# Mutating a nanobody against Spirosoma 4-carboxymuconolactone decarboxylase

The target is 4-carboxymuconolactone decarboxylase from Spirosoma: MNFFVGESTFDRGMHVRRMVLGDAHVDKANDQINELTADFQQFITHYAWGEIWTRPGLSKPNRSLITLAMLIALNRKTEFQMHVRAALNNGVSAAEIKEVIMQSALYCGLPAANEAFHLASEIVNQQP

The starting nanobody, numbered sequentially along its chain, is: EVQLVESGGGLVQAGGSLRLSCVASGITIKRNWMAWYRQPPGNERDWVATISSGGTDYADSVKGRFTVSRDNAKNTLYLQMNSLEPEDTATYYCWDDRNNIWGQGTLVTVSS

Computed backbone of the complex, before any changes:
């Protein structure tokens, strides 16, 4: 049973966002909010983090694994590297990240997987 | 058998402290997202605190008073509750995200 916090979906989303991405990352993103971007930032926190990431059907580690695969496929290098760090925070092992990249070689191609290994290595090698 | 068992609840005067424990068996909680929730009498279950590999987070109502932690060697999650108030009266539950399991709950009653 996965209970919604008695506050708004936005408030729950912000807690999840900070735990997954880190306070420094979220503080920087919030500091950059302006009139053009404010509605979109609210939508991200509400929908992505408050509605999707809180659904009980997949655990946080599994959600990180599928997110990594999609970011490889979309060639989103900065987001991929950020989400490698998030995956480790969510309890994903380096071995599991390796398997995601190996699987992505089949469906995304060897050059994409090679780049993903390079980017992931930078984060994994920072681990204690 | 996979289970979470909370303990450490009881009756305490306002301003007092309690430490709740949640012992996991049949699973390893290392690196898991785990959380404490509470259900006040007659109300829905509210989030209290979360711990993951990357840190901890707290509901605004308990920040500065409650601390979540875990001991991987004992496979146990803790909630240290200080400066307790009558509004903290609730049944406290632990939850493990990876396995989507809950404990049975432990009752905390804070008297005036």
């Amino acid at each position: 049973m996965n209970f919604f916090v008695g506050e708004s979906t936005f408030d729950r989303g912000m807690h999840v966002r900070r735990m997954v991405l880190g306070d420094a990352h979220v503080d920087k993103a919030n500091d950059q909010i302006n009139e053009l971007t404010a509605d979109f930032q609210q939508f991200i926190t509400h929908y992505a983090w408050g509605e999707i990431w809180t659904r009980p059907g997949l655990s946080k580690p599994n959600r990180s694994l599928i997110t990594l695969a999609m970011l490889i496929a979309l060639n989103r290098k900065t987001e991929f590297q950020m989400h490698v760090r998030a995956a480790l925070n969510n309890g994903v092992s380096a071995a599991e990240i390796k398997e995601v990249i190996m699987q992505s070689a089949l469906y995304c191609g060897l050059p994409a997987a090679n780049e993903a290994f390079h980017l992931a290595s930078e984060i994994v090698n920072q681990q204690p | 058998e996979v289970q979470l068992v909370e303990s450490g609840g009881g009756l305490v005067q306002a301003g007092g402290s309690l430490r709740l424990s949640c012992v996991a068996s049949g699973i390893t909680i290392k690196r898991n997202w785990m959380a404490w929730y509470r259900q006040p009498p007659g109300n829905e279950r509210d989030w209290v605190a979360t711990i993951s590999s990357g840190g901890t987070d707290y509901a605004d109502s308990v920040k500065g008073r409650f601390t979540v932690s875990r001991d991987n060697a004992k496979n146990t999650l803790y909630l240290q509750m200080n400066s307790l108030e009558p509004e903290d009266t609730a049944t406290y539950y632990c939850w493990d995200d990876r396995n989507n399991i809950w404990g049975q709950g432990t009752l905390v009653t804070v008297s005036s």

All structures and mutation effects here come from computational prediction, and none has been measured.

## T50L+D97Y

When introduced into this binder, T50L+D97Y is predicted to impair binding severely. In the parent sequence (the best design so far), T50 in CDR2 rests against target M19, while D97 in CDR3 lies along target S59 and K60, forming a salt bridge and a backbone hydrogen bond with K60. Tyrosine removes that charge, but the mutant cannot be placed reliably, and either mutation could be responsible.

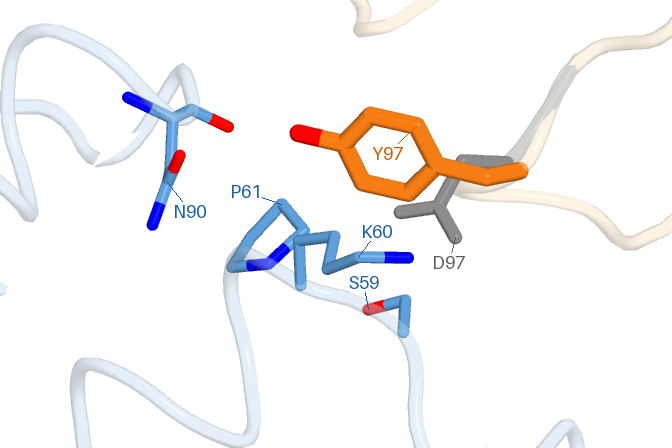
D97Y overlaid on the parent pose near target S59, K60 and P61, with the old side chain gray, the new one orange and target residues blue. In every panel, a dashed line is a polar contact in that particular model; some don't hold up in repeat predictions, and the text doesn't count them.

## D97L

With D97L, predicted binding comes out far weaker than for the parent sequence, and no dependable pose emerges. Leucine is close to aspartate in size, so the likely problem is losing the carboxylate that pairs with target K60.

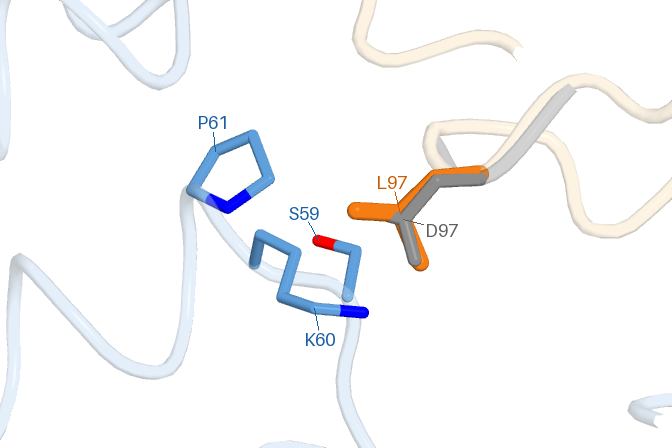
D97L overlaid on the parent pose beside target S59, K60 and P61.

## S53L+D97S

For the binder carrying S53L+D97S, the modelled association is strongly disfavored, with no settled pose. S53 in CDR2 normally touches target N89, and their backbones share a hydrogen bond. Leucine adds bulk there, though losing the charge at binder position 97 may be explanation enough.

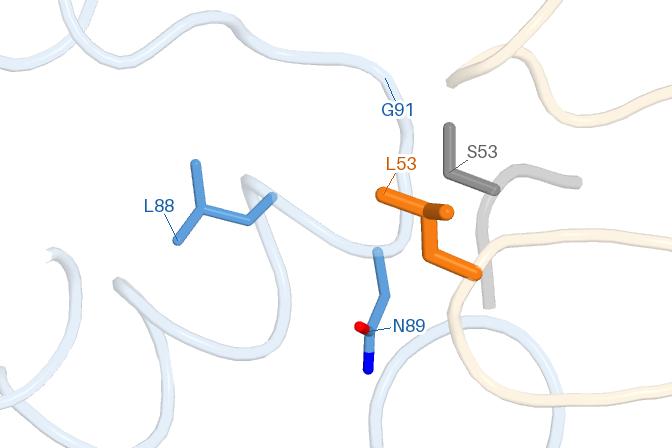
S53L near target L88, N89 and G91.

## S53N+D97W

For S53N+D97W, the model expects binding to fall sharply and finds no convincing arrangement. Tryptophan puts a large neutral ring where aspartate met target K60, which probably obscures whatever asparagine does beside target N89.

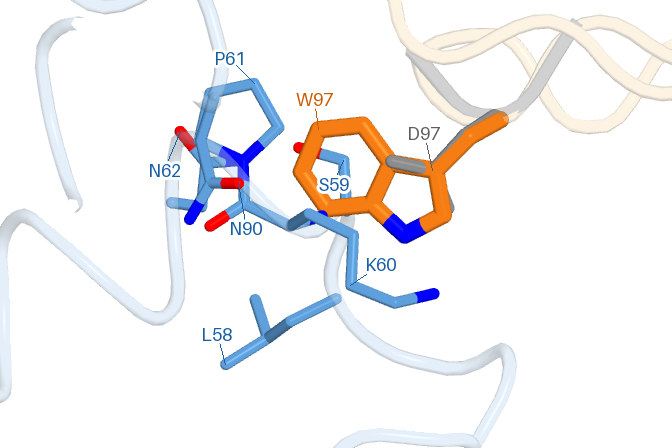
D97W overlaid on the parent pose among target residues including S59, K60 and P61.

## W33Q+D97N

W33Q+D97N leaves predicted affinity greatly diminished and the pose undefined. W33 in CDR1 covers target V16, M19, V20 and K60, a largely nonpolar surface that glutamine would cover poorly. Asparagine keeps the shape of binder D97 without its charge. Both losses could matter.

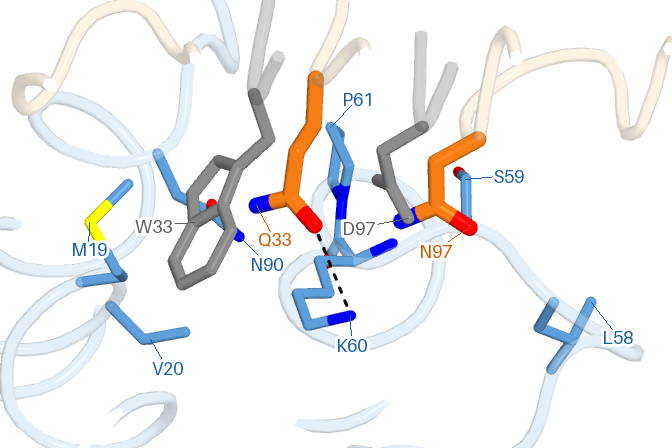
W33Q+D97N near target M19, V20, S59 and K60.

## S52L+S53A

Introducing S52L+S53A is predicted to impair binding. Binder S52 only grazes target M19 and N89, while S53 lies against N89. Two nonpolar replacements may suit this partly polar spot badly, but without a trustworthy pose the cause stays uncertain.

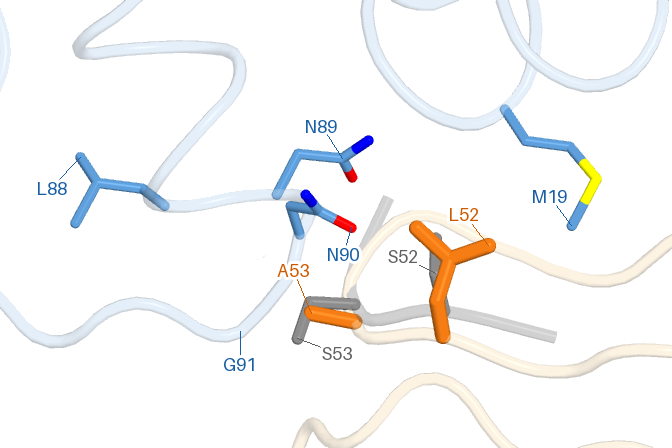
S52L+S53A near target M19, L88 and N89.

## S52P+T56I

With S52P+T56I, computed binding is about equal to that of the parent sequence. Proline makes fuller contact with target M19, while isoleucine loses threonine's faint touch on it. The pose shifts: binder R31 reaches target N62 and E96, but binder S53 leaves N89 for G91 and binder W47 leaves H15. Gains and losses seem to cancel.

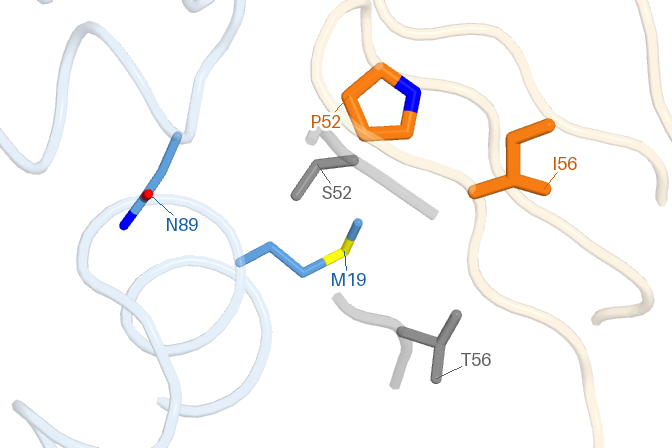
S52P+T56I beside target M19 and N89.

## G54H+Y58N

For the binder carrying G54H+Y58N, predicted association is on par with the parent sequence. Histidine settles against target N89, which glycine only brushed, and hydrogen-bonds to its backbone. Binder S53 trades packing for another bond to that backbone, and position 58 stays marginal to target H15. The extra bonds bring no evident benefit, and the starting design remains the parent.

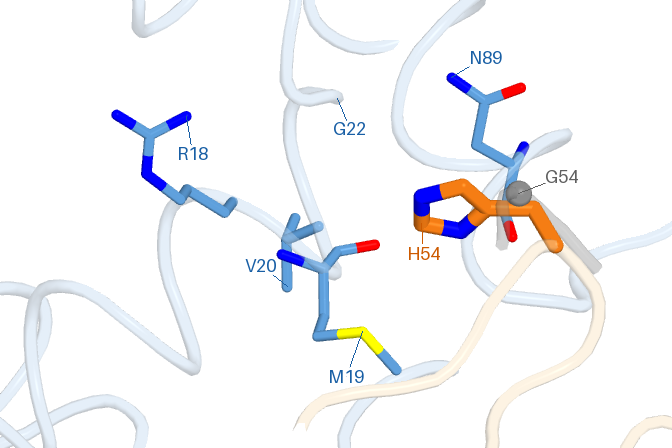
G54H near target M19, V20 and N89.

## S52N+G54S

For S52N+G54S, the model expects binding to rise. Both CDR2 positions go from glancing contact to hydrogen bonding with the backbone of target M19. N52 also nestles against M19, S54 meets target N89, and binder W47 picks up target F4. Small polar side chains seem well suited to reaching this backbone, though their contributions are not separated. This mutant becomes the parent sequence.

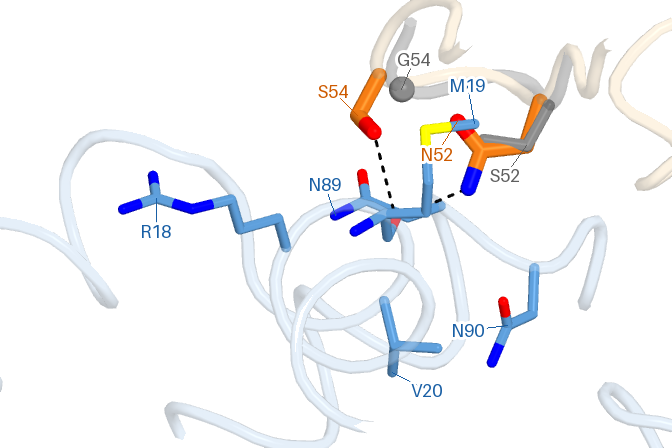
S52N+G54S beside target M19, V20 and N89.

## D57Y+D97S

D57Y+D97S sharply lowers predicted affinity and gives no reliable pose. D57 in CDR2 hydrogen-bonds to target H15 and contacts M19, an arrangement tyrosine may be too large to keep. Since binder D97 also loses its charge, this says little about position 57 alone.

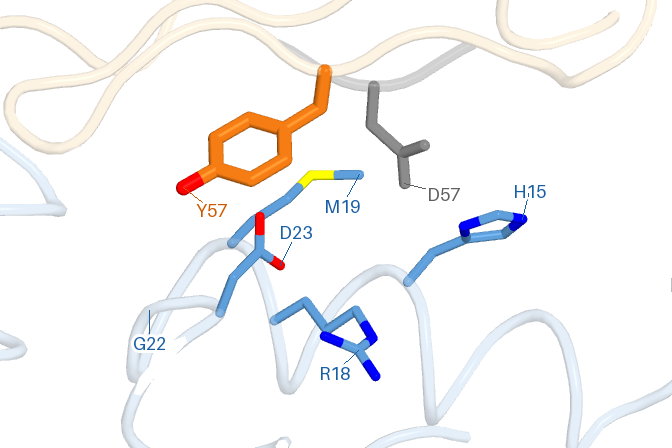
D57Y near target H15, R18 and M19.

## D97V

When introduced alone, D97V is predicted to impair binding drastically, again leaving the placement uncertain. Like leucine, valine offers neither a charge nor a side-chain hydrogen bond to target K60, which supports the idea that this pairing anchors the binder.

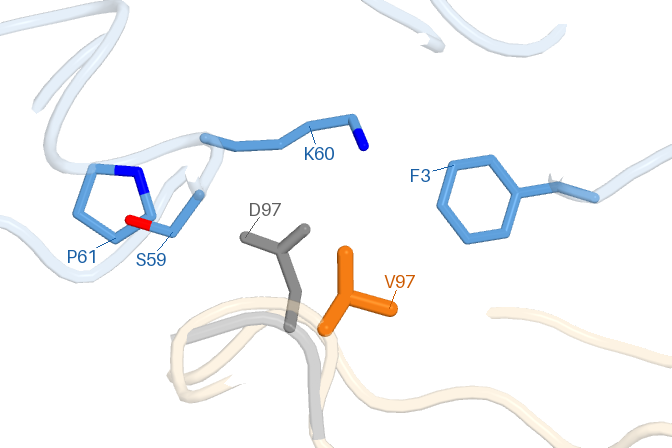
D97V overlaid on the parent pose beside target S59, K60 and P61.

## S54P+Y58T

With S54P+Y58T, modelled binding comes out weaker than for the parent sequence. Proline keeps the contact with target N89 but loses the hydrogen bond to the M19 backbone, and it may also constrain CDR2. Threonine gives up a faint contact with target H15. A new contact between binder W33 and target N90 apparently fails to compensate.

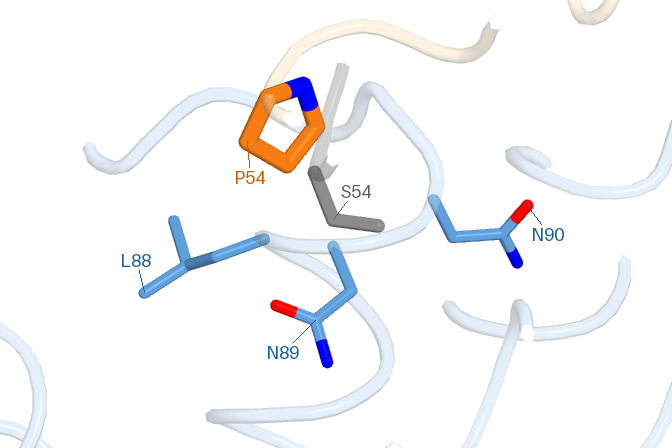
S54P near target L88, N89 and N90, with the parent overlaid on the mutant pose.

## T50S+N52Y

For the binder carrying T50S+N52Y, predicted association is heavily disfavored, and no credible pose is found. Both original residues lie against target M19. Serine removes a methyl group, while tyrosine replaces a compact, backbone-bonding amide with a ring that may not fit.

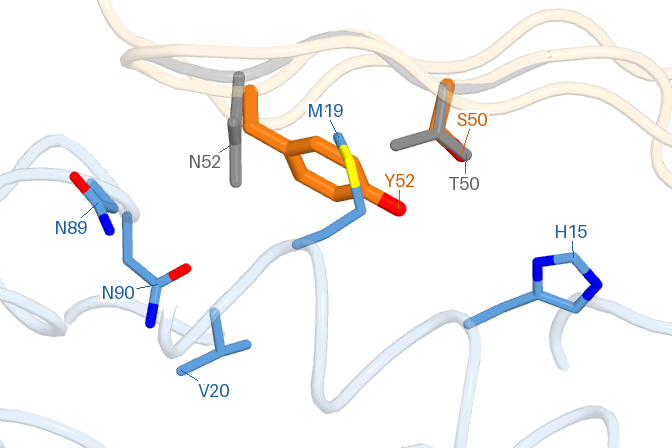
T50S+N52Y overlaid on the parent pose near target H15, M19 and N89.

## W95D+R98Q

For W95D+R98Q, the model expects binding to hold. In CDR3, W95D gives up contact with target F3. R98Q exchanges contacts with target P61 and G91 and a salt bridge to E96 for backbone hydrogen bonds to G57 and S59. As the pose shifts, binder S53 loses its backbone pairing with N89, but binder R31 takes over at P61 and E96, which may explain the tolerance. The parent sequence stays.

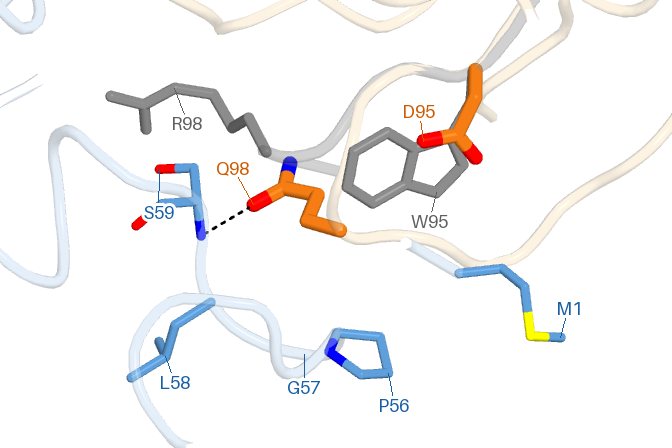
W95D+R98Q near target M1, G57 and S59, with the parent overlaid on the mutant pose.

## R31Y+S54G

R31Y+S54G leaves predicted affinity about where it was and is not kept. Either residue at CDR1 position 31 only skims target N89 to G91. Glycine loses serine's hydrogen bond to target M19, suggesting that this bond is dispensable with binder N52 present, unless tyrosine quietly compensates.

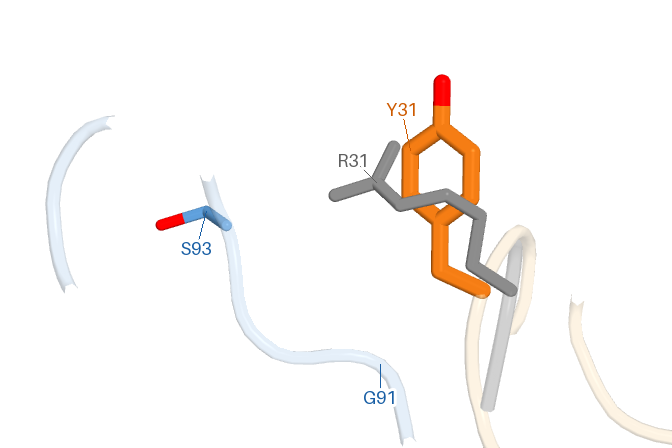
R31Y near target G91 and S93.

## N32Q

Introducing N32Q is predicted to improve binding. Asparagine at this CDR1 position has no lasting target contact, whereas glutamine, one methylene longer, hydrogen-bonds to the backbone of target G91. Reach is the likely advantage. Binder R31 also gains a bond to the target L88 backbone, and binder D46 meets target V5. This becomes the parent sequence.

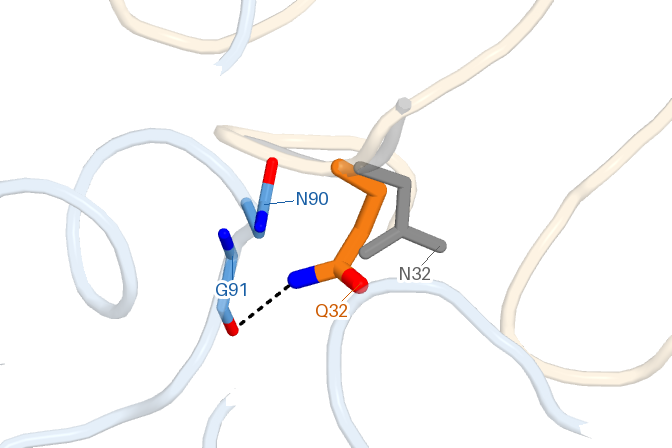
N32Q beside target N90 and G91.

## S53N+N100R

With S53N+N100R, predicted binding comes out stronger than for the parent sequence. N53 keeps the backbone pairing with target N89 and a hydrogen bond to the L88 backbone, and adds packing against both. In CDR3, N100 hardly reached target P56, but arginine bonds to its backbone and stretches along G57 and S59. Binder R31 loses its bond to L88. Either mutation may supply the gain, and both are kept.

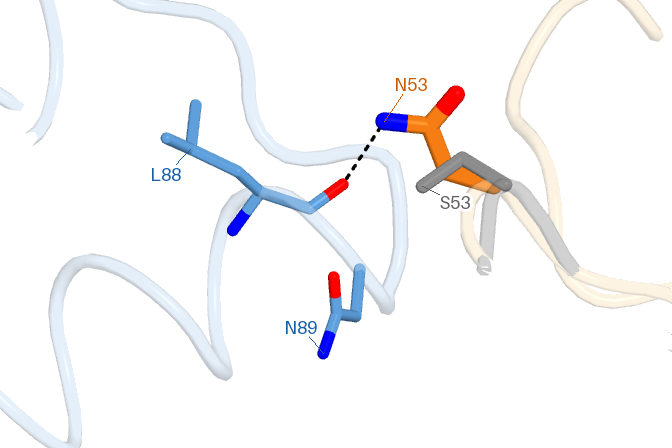
S53N beside target L88 and N89.

## What the target wants from a binder

The best design carries N32Q+S52N+S53N+G54S+N100R and is predicted, with a confident interface, to bind far better than the start: EVQLVESGGGLVQAGGSLRLSCVASGITIKRQWMAWYRQPPGNERDWVATINNSGTDYADSVKGRFTVSRDNAKNTLYLQMNSLEPEDTATYYCWDDRNRIWGQGTLVTVSS

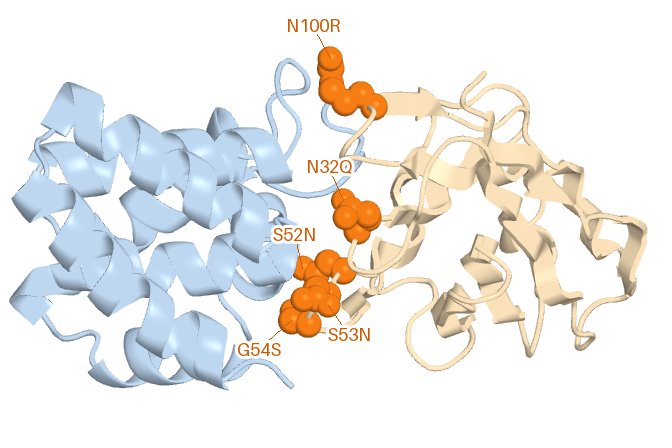
The final complex, with the target pale blue, the binder pale orange and mutated side chains as orange spheres.

Above all, the predictions favor aspartate at binder position 97, facing target K60. Every mutant lacking it fares far worse, although only leucine and valine were tried alone. They also favor keeping binder W33, T50 and D57 around target H15, M19 and V20, with the caveat that each was changed only alongside another mutation. Framework Y37, W47 and W102 provide aromatic cover for target F3 and F4. A binder arginine meets target E96 even when R98 is replaced, with R31 stepping in.

The predicted gains accompany polar side chains that reach exposed target backbone: Q32 to G91, N52 to M19 and N89, N53 to L88, and R100 to P56. Extra hydrogen bonds do not always help, and binder position 54 appears to accept serine, glycine or histidine. The predictions argue against removing the charge at 97 and, less firmly because these came in pairs, against leucine or tyrosine at 52 and proline at 54.